Biochemist: The target is an E3 ubiquitin ligase complex SCF subunit from Hymenoscyphus.

Target sequence: MSSSATTILTLVSEDRVNVLVDKDAISGRSSLISDLLADLDEAAAEYPIPISKVKGDILKKVVEWCEHHKDDASEPQNLAGKKVSTWDQEFFNNEDDVTFDIILAANFLEIKGLLHLGVKLVANQIRGLNAQQIREKFGLEDDLTPEEKDRIRRENAWADDL

Starting binder: MSFEELSEEEREDVEFVLELFAEVEEIAEEILAQLEEEEDGENGGDIAEVREIIREIQEEREEFPETLPKNNKPYVRLIIKWLKRLYRIVKR

The two are predicted to dock like this:
């Protein structure tokens, strides 16, 4: 109902799209925005904030992630131990260029949690593609016997490191 | 400024970037190992490119502490660039 008031910031993208965001969601995740707001009075925060290095469609994705994670606990400072939710996996189910653009935007906006997540998911995708490339080169499909799979694993050693 | 003179926040930022360097280097080394085991002449260009990526990562990581940046964003952009190059190699 109205258990808390939400303050909305207006961000302006590189291509001049206005993107509205919950102030607490973005400032809680972006040290760039948090530091900026710490230096402003309340009246100055009512003006649009230019985000000159991020296109509007990417900025909307970044804001969506921040709002989804608004009430999450503090993010770990390393790549290890962070759980990847189903929602986060679907969030990054995009075309390759969109995925890298989101990661670049997270870097520009200093959103370490989104940056860590994006790097981790791309790294996992690279590892998955590398394993698939080896199977295709050797012509290995689903019809190998256990002994044949064991022999191939010993000769290549790549399947055991996954 | 030296690493020991950094604030706690600056030190955490440097450690964050170093962790990203380590992750990208690990991925590059995994790819290189796979390519080298194939031992045909058709992946020699990819082997050379992955070796160059590893060399670039090692040079930047070695130089990083001595220049101790007040802005980590250029280093993260390099990490993203290396990830893109590796991605294109394995997607081929």
């Amino acid at each position: 109902m109205s258990s808390s008031a939400t303050t909305i910031l207006t961000l302006v993208s590189e291509d001049r799209v206005n993107v509205l965001v919950d102030k607490d969601a973005i400032s809680g995740r972006s040290s760039l925005i948090s530091d900026l707001l710490a230096d402003l009075d309340e009246a100055a925060a009512e003006y649009p904030i230019p985000i000159s290095k991020v296109k509007g469609d990417i900025l909307k994705k970044v804001v969506e992630w921040c709002e989804h994670h608004k009430d999450d606990a503090s993010e770990p400072q390393n790549l290890a131990g962070k759980k990847v939710s189903t929602w986060d996996q679907e969030f990054f189910n995009n075309e390759d260029d969109v995925t890298f653009d989101i990661i670049l935007a997270a870097n520009f906006l200093e959103i370490k949690g989104l940056l860590h997540l994006g790097v981790k998911l791309v790294a996992n995708q690279i590892r998955g593609l590398n394993a698939q490339q080896i199977r295709e080169k050797f012509g290995l499909e689903d019809d190998l016997t256990p002994e044949e799979k064991d022999r191939i694993r010993r000769e290549n050693a790549w399947a055991d490191d996954l | 400024m030296s690493f020991e003179e950094l604030s706690e926040e600056e030190r955490e930022d440097v450690e964050f970037v170093l962790e990203l360097f380590a992750e990208v280097e690990e991925i590059a080394e995994e790819i290189l190992a796979q390519l080298e085991e194939e031992e045909d002449g058709e992946n020699g260009g990819d082997i050379a490119e992955v070796r160059e990526i590893i060399r670039e990562i090692q040079e930047e990581r070695e130089e990083f502490p001595e220049t101790l940046p007040k802005n980590n964003k250029p280093y993260v952009r390099l990490i993203i660039k290396w990830l893109k190059r590796l991605y294109r190699i394995v997607k081929r």

All structures and binding effects here are computed predictions, not experimental findings.

The binder's E30 forms a salt bridge with the target's R127. Is it true that E to R at position 30 would leave binding unaffected?

Structural biologist: Yes, predicted binding is essentially unaffected. Arginine lies against R127 despite their like charges, so that bridge seems dispensable. The starting design remains the running best, and only improvements are carried forward.

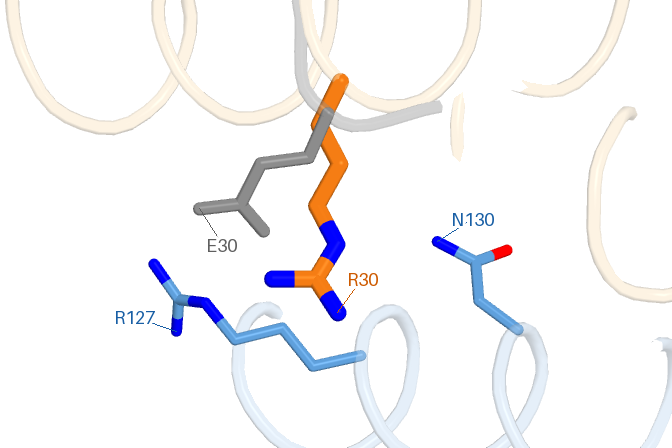
E to R at position 30, old side chain gray and new orange, with target R127 and N130 in blue. Here and below, any dashes link polar atoms that lie close in one sampled model; a bond that most other predictions lack is treated as absent in the text.

Biochemist: The binder's loop residue E38 pairs with target K137. Does E to Y at position 38 hurt binding?

Structural biologist: No, modelled binding is essentially unchanged. Tyrosine rests on target I134 and F138, perhaps making up for the salt bridge with nonpolar contact.

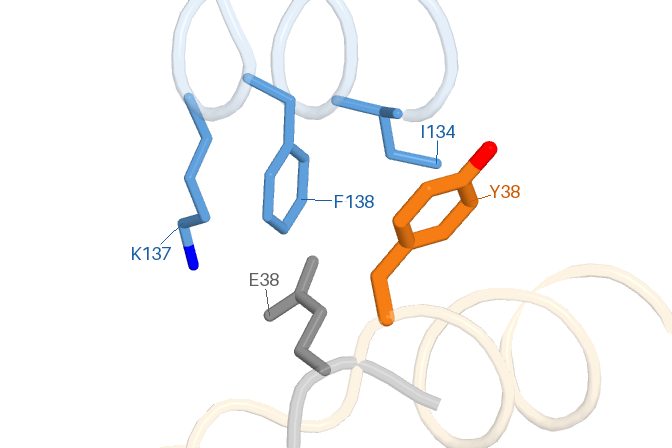
E to Y at position 38, with target I134, K137 and F138.

Biochemist: Binder E37 has no steady target contact. Is binding better after E to W at position 37, or not?

Structural biologist: Not better; the prediction is about the same. Tryptophan only grazes target F138, probably burying too little surface to matter.

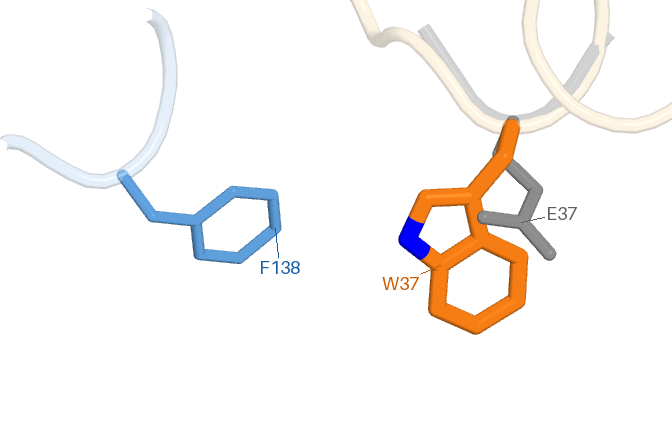
E to W at position 37, with target F138.

Biochemist: In binder helix 3, K91 forms a salt bridge with target D96. Would K to S at position 91 leave binding unaffected?

Structural biologist: Essentially yes, in the model. Serine loses the bridge and just brushes target L129, suggesting that this charge pair is also optional.

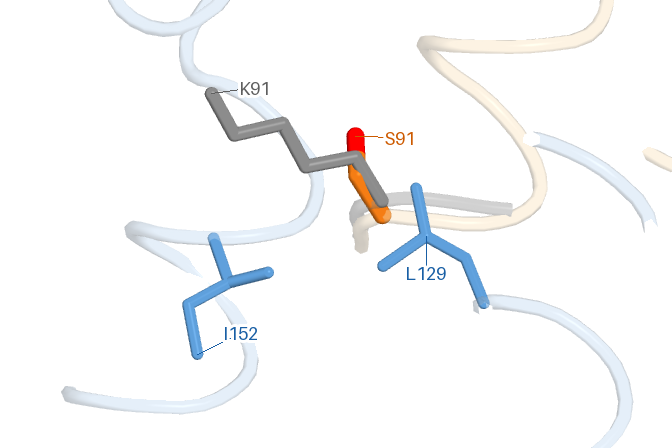
K to S at position 91, with target L129 and I152.

Biochemist: Binder D13 pairs with target K112, while binder K73 hydrogen-bonds to target N107 and F108 and pairs with E110. Do D to Y at position 13 and K to W at position 73 together hurt binding?

Structural biologist: Yes, they hurt predicted binding. The rings scarcely reach K112 and N107, respectively, and the binder shifts. Lost polar contacts are a likely cause, though neither replacement is isolated.

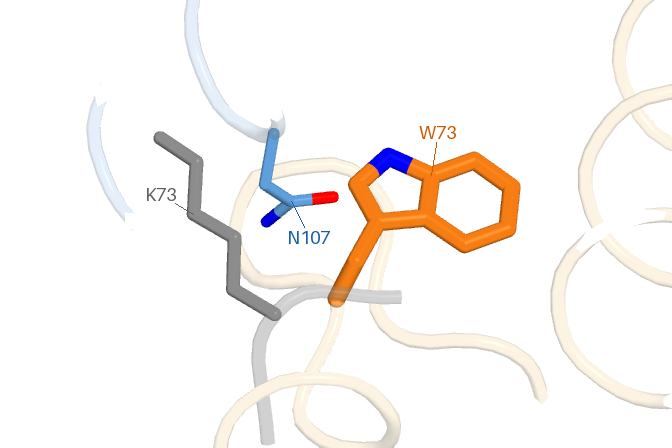
K to W at position 73, with target N107.

Biochemist: Binder Q34 rests on target N130 and I134. Is binding better with Q to L at position 34 plus D to S at position 13, the partner of target K112?

Structural biologist: No, it's predicted to be worse. Leucine adds target Q133, serine hydrogen-bonds to K112, and binder K73 loses its hydrogen bonds. Weaker polar anchoring may be responsible, but either replacement could contribute.

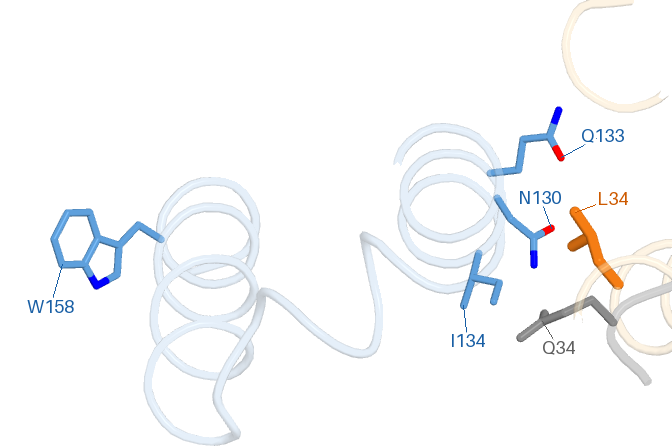
Q to L at position 34, with target N130, Q133, I134 and W158.

Biochemist: Binder I27 sits against target A123 and I126, and binder K91 pairs with target D96. Would I to E at position 27 with K to Y at position 91 leave binding unaffected?

Structural biologist: No, binding is expected to drop. Glutamate forms salt bridges with target R127 and K137, tyrosine hydrogen-bonds to target Q125's backbone, and the binder moves. A charge may suit the nonpolar patch poorly.

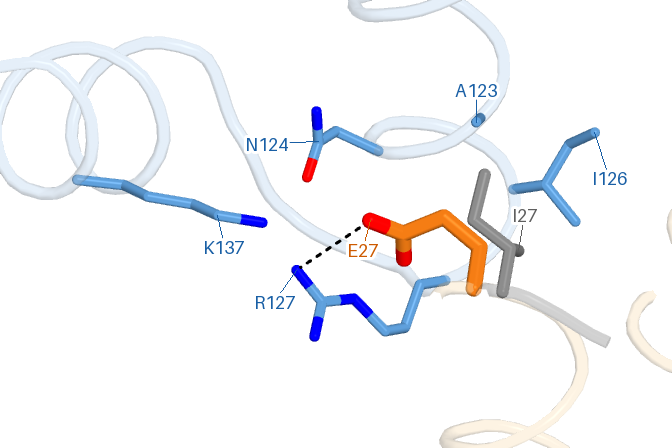
I to E at position 27, with target A123, I126, R127 and K137.

Biochemist: Binder I80 contacts target I103 and L104, and binder L83 contacts target V119. Does I to W at position 80 with L to V at position 83 hurt?

Structural biologist: Yes, predicted binding is far worse. This mutant cannot be placed reliably on the target, so its contacts are unknown. Crowding at 80, a gap at 83, or both could explain it.

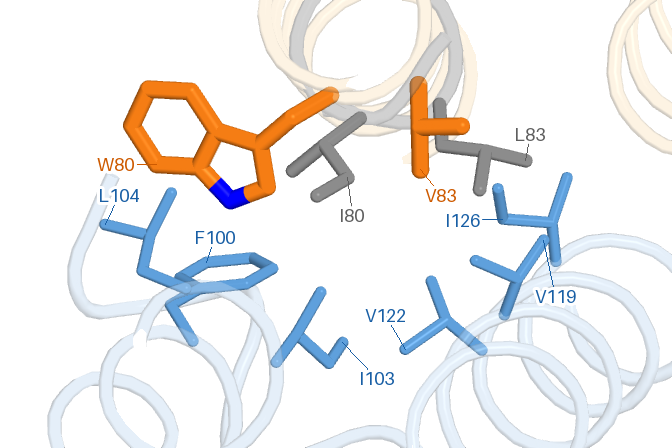
I to W at position 80 and L to V at position 83, with target I103, L104 and V119.

Biochemist: Is binding better after I to F at position 27 alone, where isoleucine meets target A123 and I126?

Structural biologist: No, it's far worse in the model. Phenylalanine keeps both contacts and adds target R127, but binder E26, Q34 and E38 lose interactions. The ring is probably too bulky for helix 1 to sit closely.

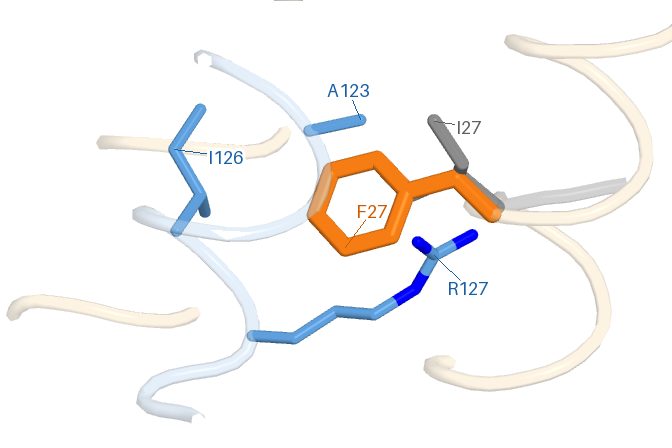
I to F at position 27, with target A123, I126 and R127.

Biochemist: Binder F16 covers target K112, L115 and H116, while binder V90 touches target I126 and L129. Would F to T at position 16 with V to Q at position 90 leave binding unaffected?

Structural biologist: No, computed binding drops. Threonine hardly reaches the ring's partners, while Q90 hydrogen-bonds to target N130 and Q133. Those bonds apparently cannot repay the lost hydrophobic packing.

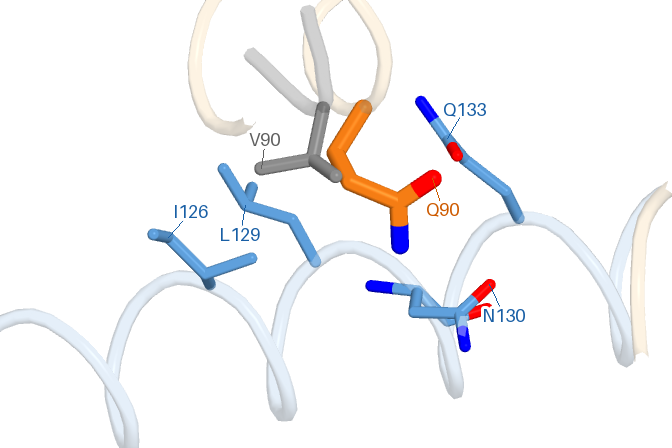
V to Q at position 90, with target I126, L129, N130 and Q133.

Biochemist: Does K to R at position 73 hurt, where lysine engages target N107, F108 and E110?

Structural biologist: Yes, it hurts predicted binding. Arginine keeps all of lysine's interactions, so the contacts don't explain the drop.

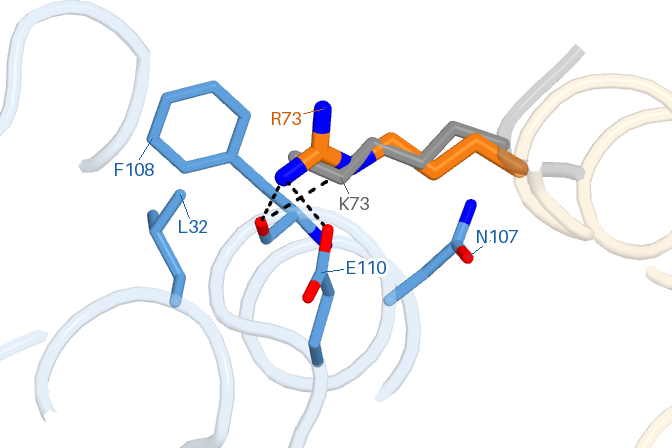
K to R at position 73, with target N107, F108 and E110.

Biochemist: Binder I31 touches target I126. Is binding better when I to L at position 31 accompanies K to R at position 73?

Structural biologist: Not better; it's predicted to be about level with the running best. Arginine again keeps its partners, while leucine leaves I126 and skims target N130. Leucine may offset arginine's cost, though how is unclear.

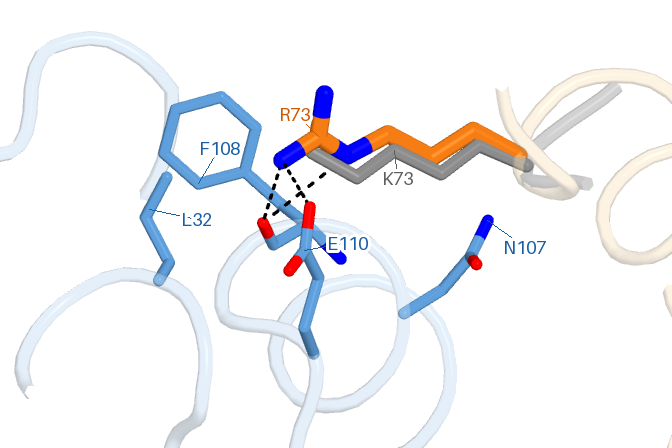
K to R at position 73 in the double mutant, with target N107, F108 and E110.

Biochemist: Binder V76 touches target N107 and shares target L115 with binder F16. Would F to L at position 16 with V to A at position 76 leave binding unaffected?

Structural biologist: No, modelled binding falls sharply. Alanine keeps its partners, but leucine loses L115 and binder K73 loses its hydrogen bonds. Shrinking both side chains plausibly loosens this end of the interface.

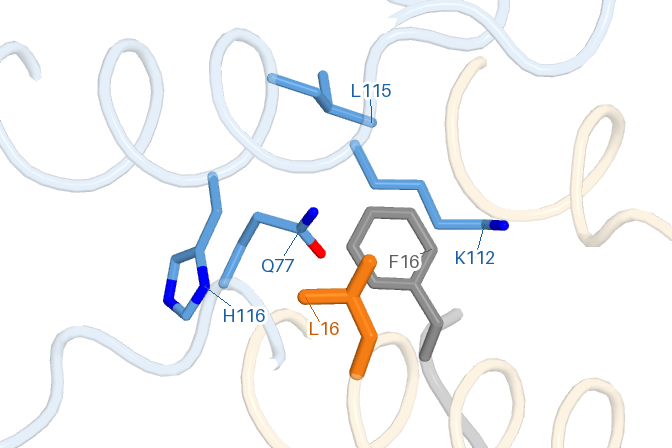
F to L at position 16, with target K112, L115 and H116.

Biochemist: Binder I27 meets target A123 and I126, whereas binder E37 lacks a steady partner. Does I to W at position 27 with E to Q at position 37 hurt?

Structural biologist: Yes, the predicted loss is large. Tryptophan contacts target V119, A123 and R127, the binder shifts, and glutamine finds no lasting contact. As with phenylalanine, bulk at 27 is the likely problem.

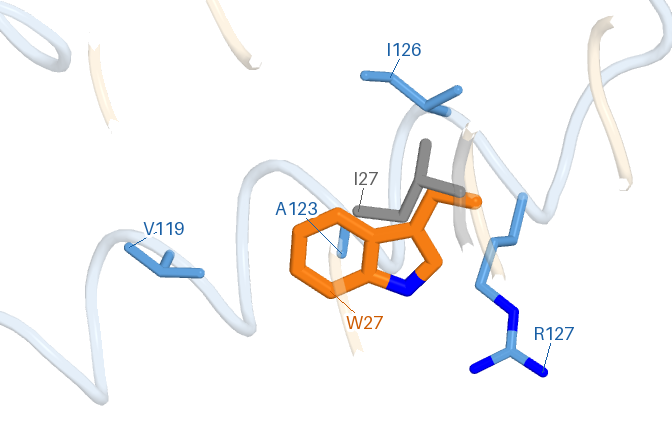
I to W at position 27, with target V119, A123, I126 and R127.

Biochemist: Is binding better after F to A at position 16 alone, where the ring lies over target K112, L115 and H116?

Structural biologist: No, it's computed to be worse. Alanine retains only a faint contact with H116, suggesting that the ring's reach across this patch matters.

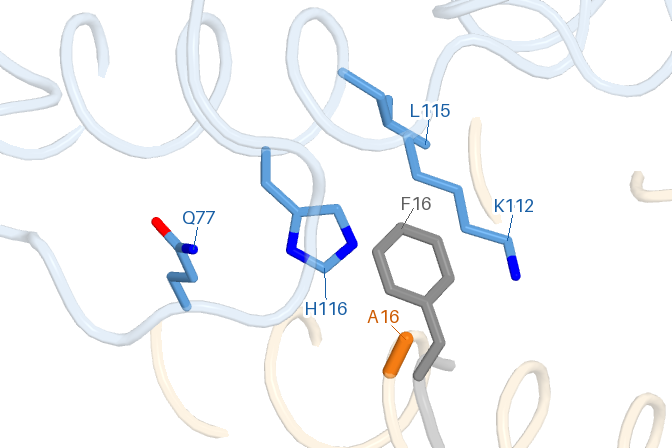
F to A at position 16, with target K112, L115 and H116.

Biochemist: Binder E23 forms a salt bridge with target R127. Is it true that E to I at position 23 would leave binding unaffected?

Structural biologist: Yes, the prediction hardly moves. Isoleucine settles against target H116 and V119, perhaps balancing the lost bridge.

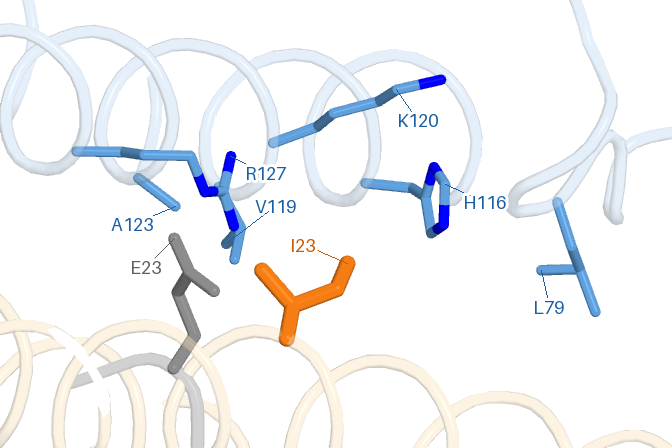
E to I at position 23, with target H116, V119 and R127.

Biochemist: L35, in binder helix 1, has no steady target contact. Does L to Y at position 35 hurt binding?

Structural biologist: No, it helps predicted binding. Tyrosine hydrogen-bonds to target Q133, and its longer reach and polar tip probably explain the gain. This mutant becomes the running best.

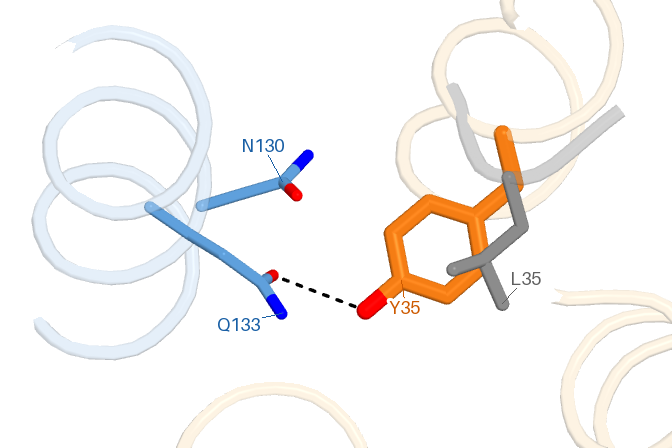
L to Y at position 35, with target N130 and Q133.

Biochemist: In that design, binder I27 touches target I126 and R127, and binder I31 touches I126 too. Is binding better after I to V at both positions 27 and 31, or not?

Structural biologist: Better, yes, in the model, so both are kept. V27 contacts target A123, I126 and R127, V31 lightly touches I126 and N130, and binder E30 now rests against R127. Smaller side chains may let the helix sit more snugly, though neither replacement can be credited alone.

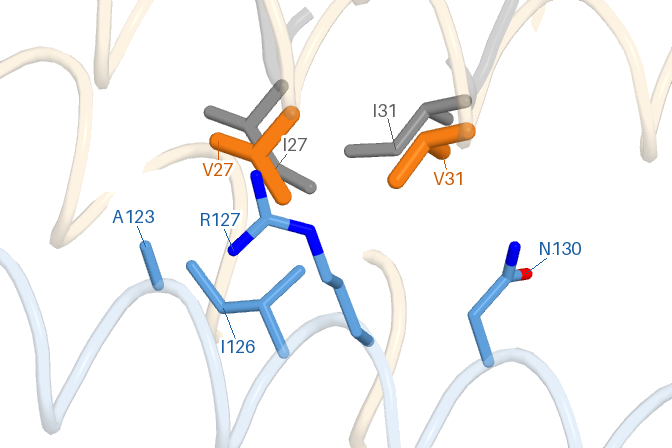
I to V at positions 27 and 31, with target A123, I126, R127 and N130.

Biochemist: Which design is best overall?

Structural biologist: The predictions favor the one carrying V27, V31 and Y35: MSFEELSEEEREDVEFVLELFAEVEEVAEEVLAQYEEEEDGENGGDIAEVREIIREIQEEREEFPETLPKNNKPYVRLIIKWLKRLYRIVKR

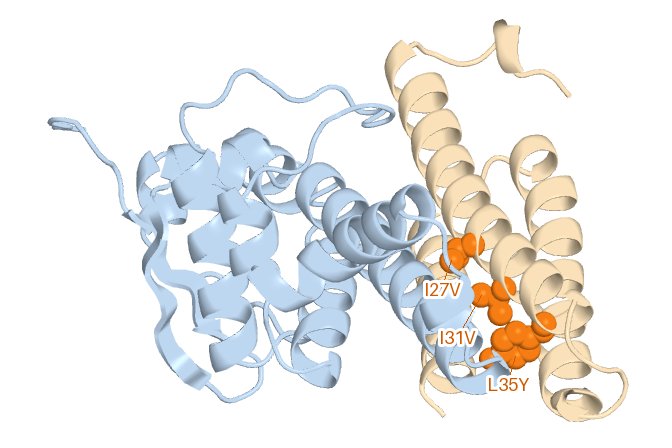
The final complex, target pale blue and binder pale orange, with side chains that differ from the start as orange spheres.

Biochemist: What does this target want from a binder?

Structural biologist: The predictions favor a closely fitted hydrophobic face on helices 1 and 3, with polar contacts at its ends. That means phenylalanine at 16 over target L115 and H116, compact valines at 27 and 31 near target I126, and tyrosine at 35 reaching target Q133. They also favor keeping binder V76, I80, L83 and V90 for packing and D13 for its salt bridge, though that evidence comes from double mutants. Lysine suits position 73, beside target N107, F108 and E110.

The salt bridges from binder positions 23, 30, 38 and 91 appear individually replaceable. The changes to avoid are an aromatic ring, and probably a charge, at 27, a small side chain at 16, shrinking 16 and 76 together, and enlarging 80 while shrinking 83.